Engineer: The target is a DUF2969 domain-containing protein from Lactiplantibacillus, or possibly one domain of it, and the binder is a nanobody.

Target sequence: MARKDKAISVTLNETKVNGQPVTEVLIGKQVIGQVTQVGERFEAEMVSDNQPFAHTKSFDESLQEILSAYHLHKG

Starting binder sequence: EVQLVESGGGVVQPGGSLRLSCAASGFTLSSYNMYWYRQAAGIERELIAAILSGGILVYVDSVKGRFTISRDNSENTMYLQMNSLRAEDTGLYYCARDSGGGNGIMYGGNLIWGQGTLVTVSS

Predicted starting complex, target first:
């Protein structure tokens, strides 16, 4: 029988901001951040900051940066 | 040799449930980001859920609350429990592994794919 993980569940919602594709990252109903692709790299932005705080080589890394920042601020 | 084999697809009525399996060989499943994608006729493959190597579960909004991704590391198998199925869930379901680029949650680049298992929700 497979064991169900009790780790964090994240929802992704693709949308557009000023015509640019943006992936919103949600926990529950709350948007906590977003990831945008800029060229070959990805930018992570917290919903509270309105500017990127991390630039990564992959989408998954930007997602992890957002989750790490979220948990640190949630304390 | 890395292989992914999906199974568990079938025909089901709306509101029904199915459990898909993705048997992995040639690698340790829990060491990689793993994904479920689906493809409806005439549409590009779309991400529906993922389990990251660190255990983070990811769902797209349209399946959240209805689908549950999980894994059994002793069987080297990933699962997708699909409940409350709808006609729009009909499609070919693929499991996929990150090939090292980390772009799997985005559109399908740098993934290793299985062959797919067909899910038909008929009303």
């Amino acid at each position: 029988m497979a064991r169900k993980d009790k780790a964090i569940s994240v929802t992704l919602n693709e949308t557009k901001v000023n015509g640019q594709p943006v992936t919103e990252v949600l926990i529950g109903k709350q948007v906590i951040g977003q990831v945008t692709q800029v060229g070959e790299r990805f930018e992570a932005e917290m919903v509270s900051d309105n500017q990127p705080f991390a630039h990564t080589k992959s989408f998954d890394e930007s997602l992890q940066e957002i989750l790490s920042a979220y948990h640190l601020h949630k304390g | 040799e890395v292989q992914l084999v999906e199974s568990g697809g079938g025909v089901v009525q709306p509101g029904g449930s199915l459990r898909l399996s993705c048997a992995a060989s040639g690698f340790t499943l829990s060491s990689y980001n793993m994904y479920w994608y689906r493809q409806a006729a005439g549409i590009e493959r779309e991400l529906i859920a993922a389990i990251l190597s660190g255990g983070i579960l990811v769902y797209v909004d349209s399946v959240k609350g209805r689908f549950t991704i999980s894994r059994d590391n002793s069987e080297n198998t990933m699962y997708l429990q699909m409940n409350s199925l709808r006609a729009e869930d009909t499609g070919l379901y693929y499991c996929a592994r990150d090939s090292g680029g980390g772009n799997g949650i985005m559109y399908g680049g740098n993934l290793i794919w299985g062959q797919g298992t067909l899910v038909t929700v008929s009303s």

What is the site like?

Analyst: It combines target strands, including Ile8 to Glu14, with nearby loops and a helical surface from Phe59 to Leu67. Numbering is sequential along each chain, with no antibody scheme. All structures and binding outcomes here are computed rather than measured.

Engineer: The first mutant has phenylalanine in place of Val58, a residue in the binder's CDR2 that rests against target Leu12. Does that leave binding intact?

Analyst: No, predicted binding is severely impaired. No reliable bound arrangement emerges, so I can only infer that the ring is too bulky for the space valine fills.

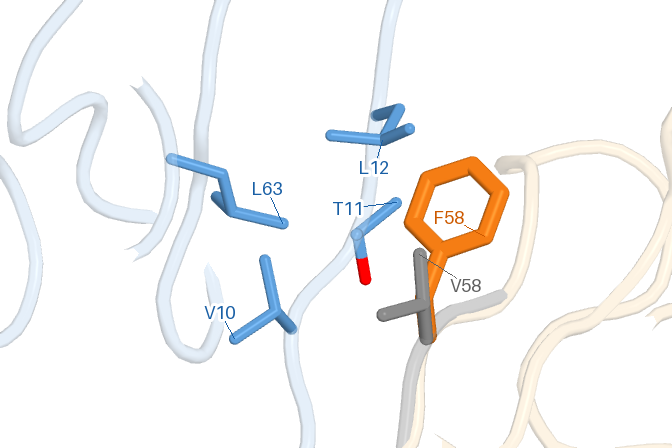
Phenylalanine in place of binder Val58, laid onto the earlier pose near target Val10, Thr11, Leu12 and Leu63, with the old side chain gray, the new one orange and target residues blue. Only one of the repeated predictions is pictured each time, with dashes for its possible hydrogen bonds; the text goes by what most predictions agree on, which may be fewer bonds.

Engineer: Binder Leu57 forms backbone hydrogen bonds with target Ile8 and Val10. Could you help me understand how proline in its place affects recognition?

Analyst: Predicted recognition suffers greatly, and the binder's placement becomes uncertain. Proline lacks the amide hydrogen used in strand pairing, though losing leucine's side chain may also matter.

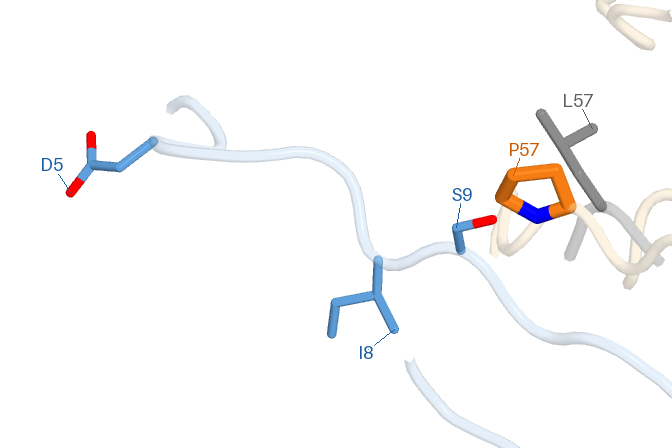
Proline in place of binder Leu57, with target Asp5, Ile8 and Ser9.

Engineer: In the binder's CDR3, Gly102 grazes target Ser58. If proline took its place, which way would binding move?

Analyst: Downward, the predictions suggest, with no dependable picture of the complex. The loop may need a flexibility that proline denies it. The starting sequence remains the best design so far.

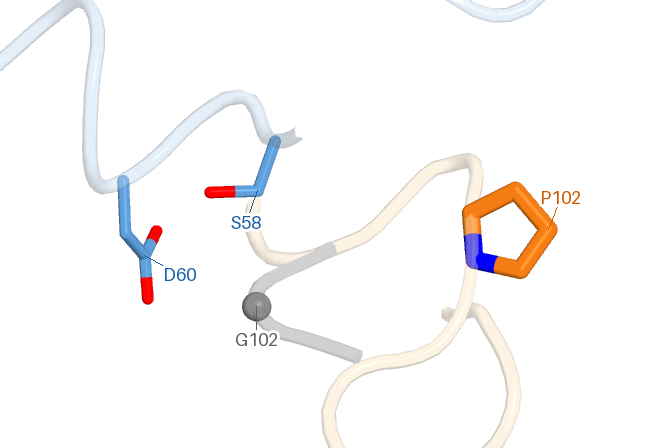
Proline in place of binder Gly102, laid onto the earlier pose near target Ser58 and Asp60.

Engineer: Binder Tyr59 pairs its backbone with target Val10 and Leu12. With phenylalanine in its place, is binding tightened or loosened?

Analyst: Seemingly neither, as modelled. The pairing persists, so the hydroxyl looks dispensable. Binder Asn103, Met106 and Tyr107 gain contacts with target Ser58, Thr23 and Gln37 respectively, without evident benefit, and tyrosine stays.

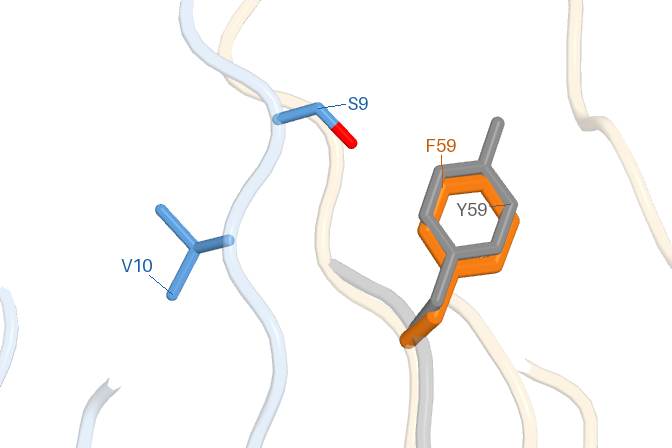
Phenylalanine in place of binder Tyr59, with target Ser9 and Val10.

Engineer: Does histidine in place of that same backbone-paired Tyr59 leave binding intact?

Analyst: Yes, and it improves predicted binding, so histidine is carried forward. The backbone bonds to target Val10 and Leu12 are unchanged and don't explain the gain. Perhaps a smaller, polar ring suits this spot better than either tyrosine or phenylalanine.

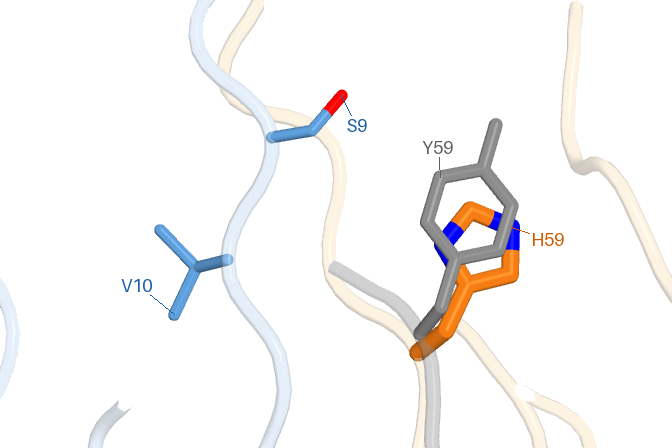
Histidine in place of binder Tyr59, with target Ser9 and Val10.

Engineer: Binder Gly101 only brushes target Ser58. I wonder what asparagine in its place does to recognition.

Analyst: Computed recognition looks essentially the same, so glycine stays. The asparagine finds no lasting partner on the target, which may be why it adds nothing, although binder Lys64 gains a hydrogen bond to target Thr11.

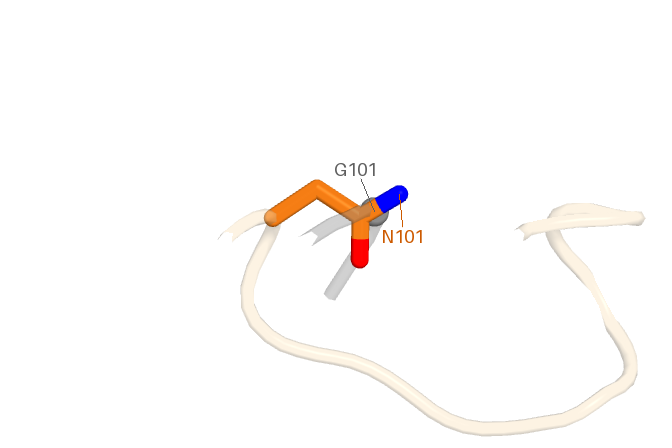
Asparagine in place of binder Gly101, with no target residue near enough to draw.

Engineer: Suppose the best design so far acquires valine in place of Leu57, which lies against target Ala7 while pairing with Ile8 and Val10. Where would binding go?

Analyst: Sharply downward, by prediction, with no trustworthy bound structure. Valine keeps the amide hydrogen that proline lacks, yet both fare badly. That suggests leucine's own shape matters, perhaps by reaching target Ala7 and steadying the paired strands.

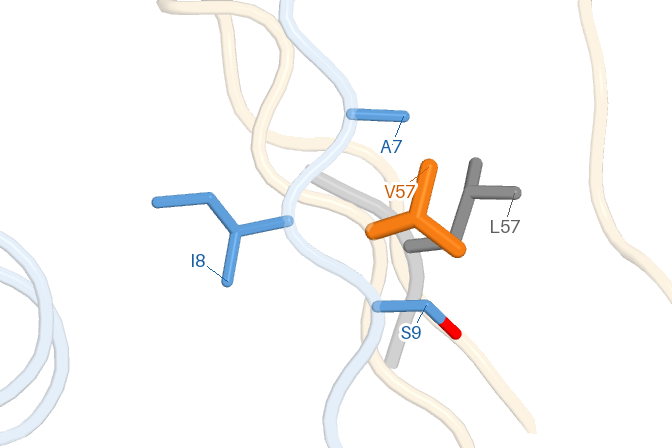
Valine in place of binder Leu57, with target Ala7, Ile8 and Ser9.

Engineer: Binder Gly55 makes faint contact with target Ala7 and Ile8. Does asparagine in its place tighten or loosen binding?

Analyst: It tightens it, by the look of the prediction, and is kept alongside His59. Asn55 sits against target Ala7, hydrogen-bonds to the backbone of Asp5 and pairs its own backbone with Ile8. It probably extends the pairing along the target's strand.

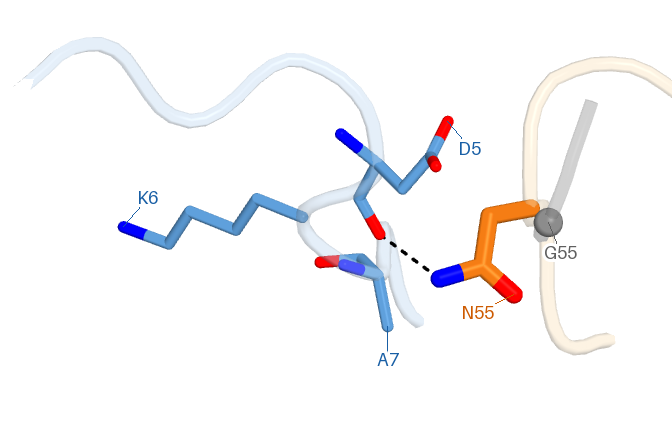
Asparagine in place of binder Gly55, with target Asp5, Lys6 and Ala7.

Engineer: Binder Leu52 just skims target Asp60, Leu63 and Gln64. Is binding intact with serine in its place?

Analyst: No, modelled binding is badly impaired. Serine holds no stable target contact, and the binder shifts. Binder Ser53 loses its backbone hydrogen bond to target Gln64, and binder Asn103 leaves target Ser58. Despite its light contacts, leucine's nonpolar bulk may brace the binder against the helix.

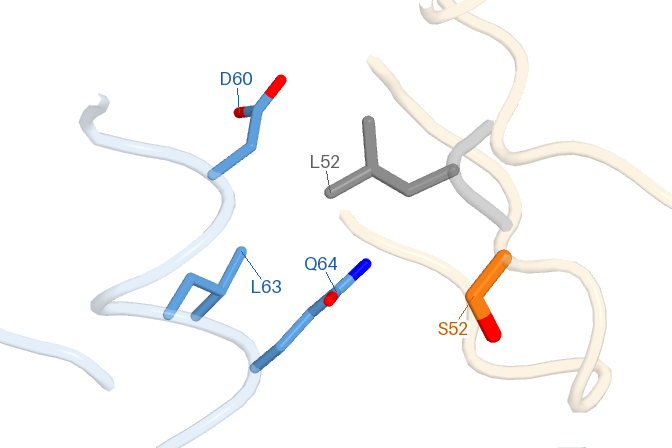
Serine in place of binder Leu52, with target Asp60, Leu63 and Gln64.

Engineer: Binder Tyr107 hydrogen-bonds to target Gln37 and leans on Phe42. How does histidine in its place affect recognition?

Analyst: Predicted recognition is much the same, and tyrosine is retained. Histidine scarcely reaches target Gln37, which suggests that those particular tyrosine contacts contribute little.

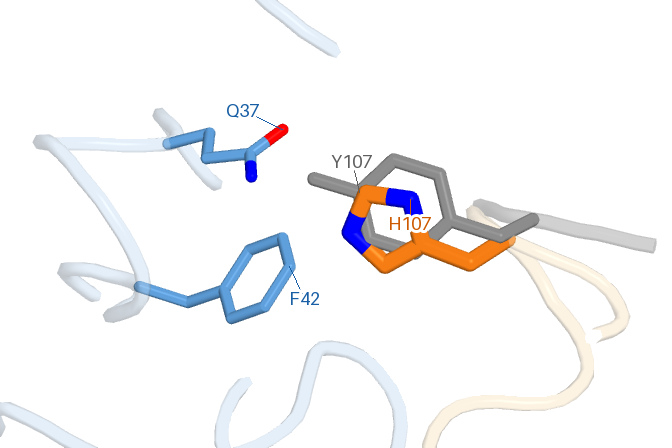
Histidine in place of binder Tyr107, with target Gln37 and Phe42.

Engineer: Binder Asn103 nestles against target Phe42 and Ser58 and hydrogen-bonds to the backbone of Phe59. With serine in its place, which direction would binding move?

Analyst: Probably nowhere; the prediction stays flat. The shorter serine keeps only a glancing contact with target Ser58, so asparagine's interactions appear expendable. The replacement is not adopted.

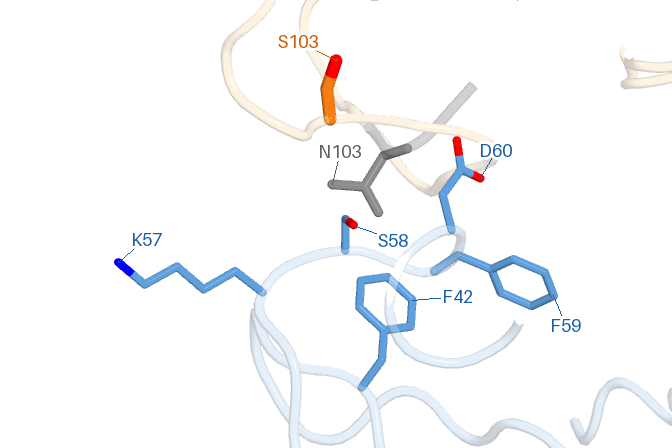
Serine in place of binder Asn103, with target Phe42, Lys57, Ser58, Phe59 and Asp60.

Engineer: Binder Gly104 hardly meets target Asp60. With tyrosine in its place, is binding tighter or looser?

Analyst: Apparently neither, as computed, so glycine remains. The ring settles against target Asp60, while binder Ile105 loses its contact there and binder Asn103 loses target Ser58. The gain and losses may cancel.

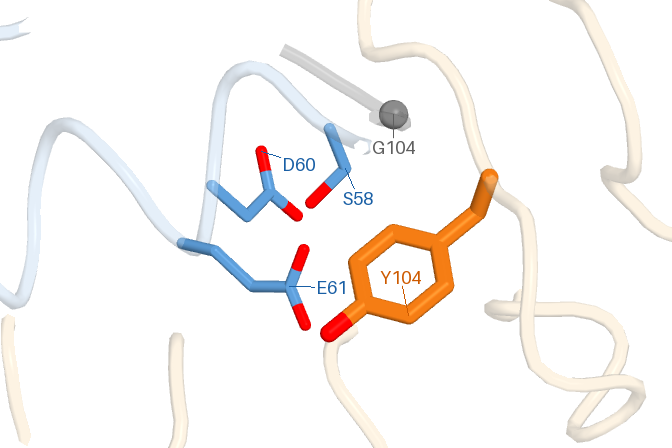
Tyrosine in place of binder Gly104, with the old binder laid onto the new pose near target Ser58, Asp60 and Glu61.

Engineer: Back at binder Asn103, with its contacts to target Phe42, Ser58 and Phe59, does threonine in its place leave binding intact?

Analyst: Yes, predicted binding is essentially untouched. Threonine merely grazes target Lys57 and Ser58. Asparagine stays, but this mutant and the serine one both suggest that a small polar residue can do as well with little contact.

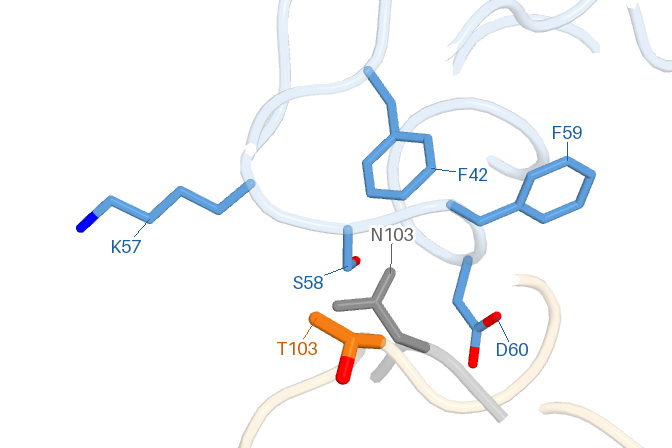
Threonine in place of binder Asn103, with target Phe42, Lys57, Ser58, Phe59 and Asp60.

Engineer: What happens to recognition with alanine in place of binder Gly104, at the fringe of target Asp60?

Analyst: Recognition is predicted to suffer. Alanine brushes target Lys57, and binder Tyr35 moves against target Asp60. Meanwhile binder Gly102 and Asn103 lose their hold on target Ser58, and binder Tyr107 leaves target Phe42. The loop seems to rearrange, but since tyrosine is tolerated, neither crowding nor a strict need for glycine explains the decline.

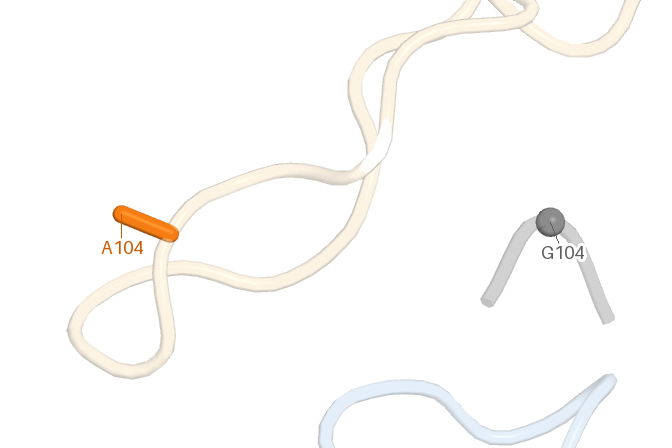
Alanine in place of binder Gly104, with the old binder laid onto the new pose and no target residue near enough to draw.

Engineer: Binder Ser53 has a backbone hydrogen bond to target Gln64. If the best design so far had glutamine in its place, where would binding move?

Analyst: It is expected to stay level, so serine is kept. Glutamine makes the same bond, which presumably depends little on the side chain.

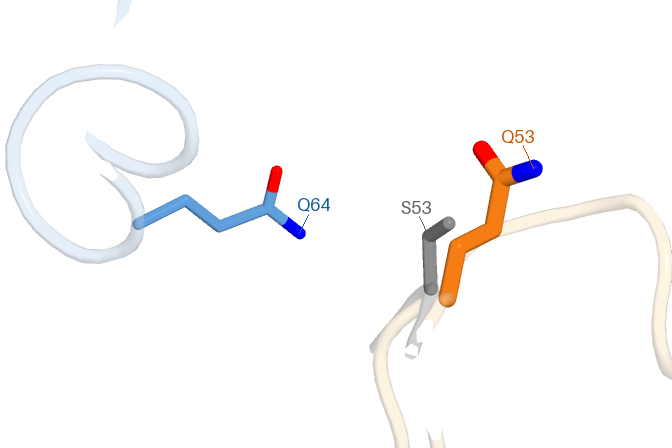
Glutamine in place of binder Ser53, with target Gln64.

Engineer: Binder Ile105 presses against target Leu12, Phe59 and Asp60. With glycine in its place, is binding tightened or loosened?

Analyst: Tightened, according to the prediction, and the replacement is carried forward. The backbones of binder Gly105 and Met106 now hydrogen-bond to target Asp60, and binder Tyr35 and Met106 close in against it. Binder Gly102 and Asn103 give up target Ser58, and binder Tyr107 gives up target Phe42. Removing the branched side chain plausibly lets the loop offer its backbone amides to the carboxylate, outweighing those losses.

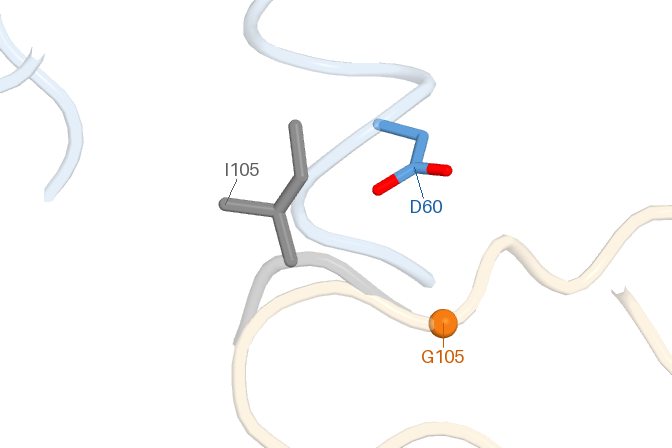
Glycine in place of binder Ile105, with the old binder laid onto the new pose near target Asp60.

Engineer: Tyr35, in the binder's CDR1, both touches and hydrogen-bonds to target Asp60. Does lysine in its place leave binding intact?

Analyst: No, it impairs predicted binding. Lysine forms a salt bridge with target Asp60, and binder Asn55 regains a bond to the backbone of target Asp5. However, binder Met106 loses its contacts with Asp60, binder Ile56 leaves target Ile8, and binder Asp98 brings a like charge near Asp60. The tyrosine ring may organise this region in a way a flexible lysine cannot.

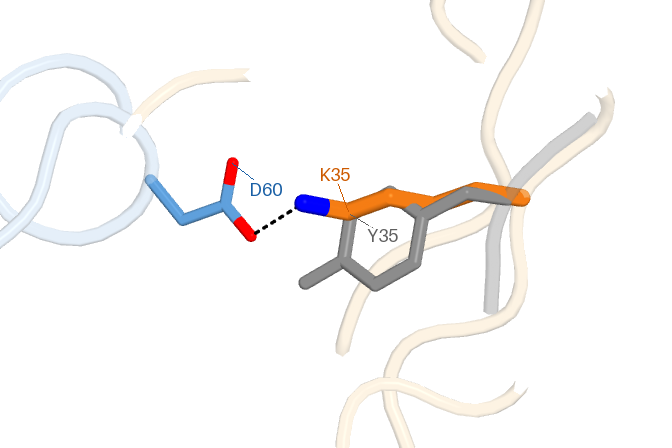
Lysine in place of binder Tyr35, with target Asp60.

Engineer: Which design is best overall?

Analyst: The one with asparagine in place of Gly55, histidine in place of Tyr59 and glycine in place of Ile105. It is predicted to bind far better than the start, and its interface is modelled with confidence.

Its sequence: EVQLVESGGGVVQPGGSLRLSCAASGFTLSSYNMYWYRQAAGIERELIAAILSGNILVHVDSVKGRFTISRDNSENTMYLQMNSLRAEDTGLYYCARDSGGGNGGMYGGNLIWGQGTLVTVSS

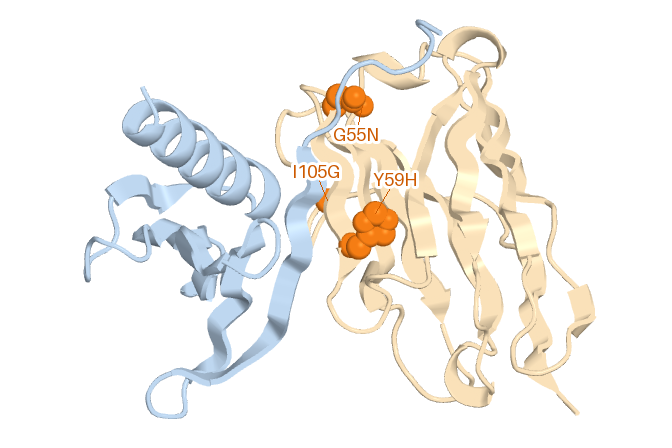
The whole final complex, with the target pale blue, the binder pale orange and the side chains that differ from the start as orange spheres.

Engineer: So what does this target want from a binder?

Analyst: The predictions favor backbone pairing with target Ile8, Val10 and Leu12, supplied by binder Asn55, Leu57, His59 and framework Asp61. Side chains along that stretch of the binder still matter: asparagine at 55, leucine at 57, a compact valine at 58 and histidine at 59. Nonpolar Leu52 on the binder appears to support the fit against the helix.

They also favor surrounding target Asp60 with neutral hydrogen-bond donors: binder Asn33, Tyr35 and the backbone at 105 and 106, with glycine at 105. Binder positions 53, 101, 103 and 107 tolerate the polar replacements tried.

The binder choices to avoid, on these predictions, are proline or valine at 57, phenylalanine at 58 and serine at 52, followed by proline at 102, alanine at 104 and lysine at 35, even with its salt bridge.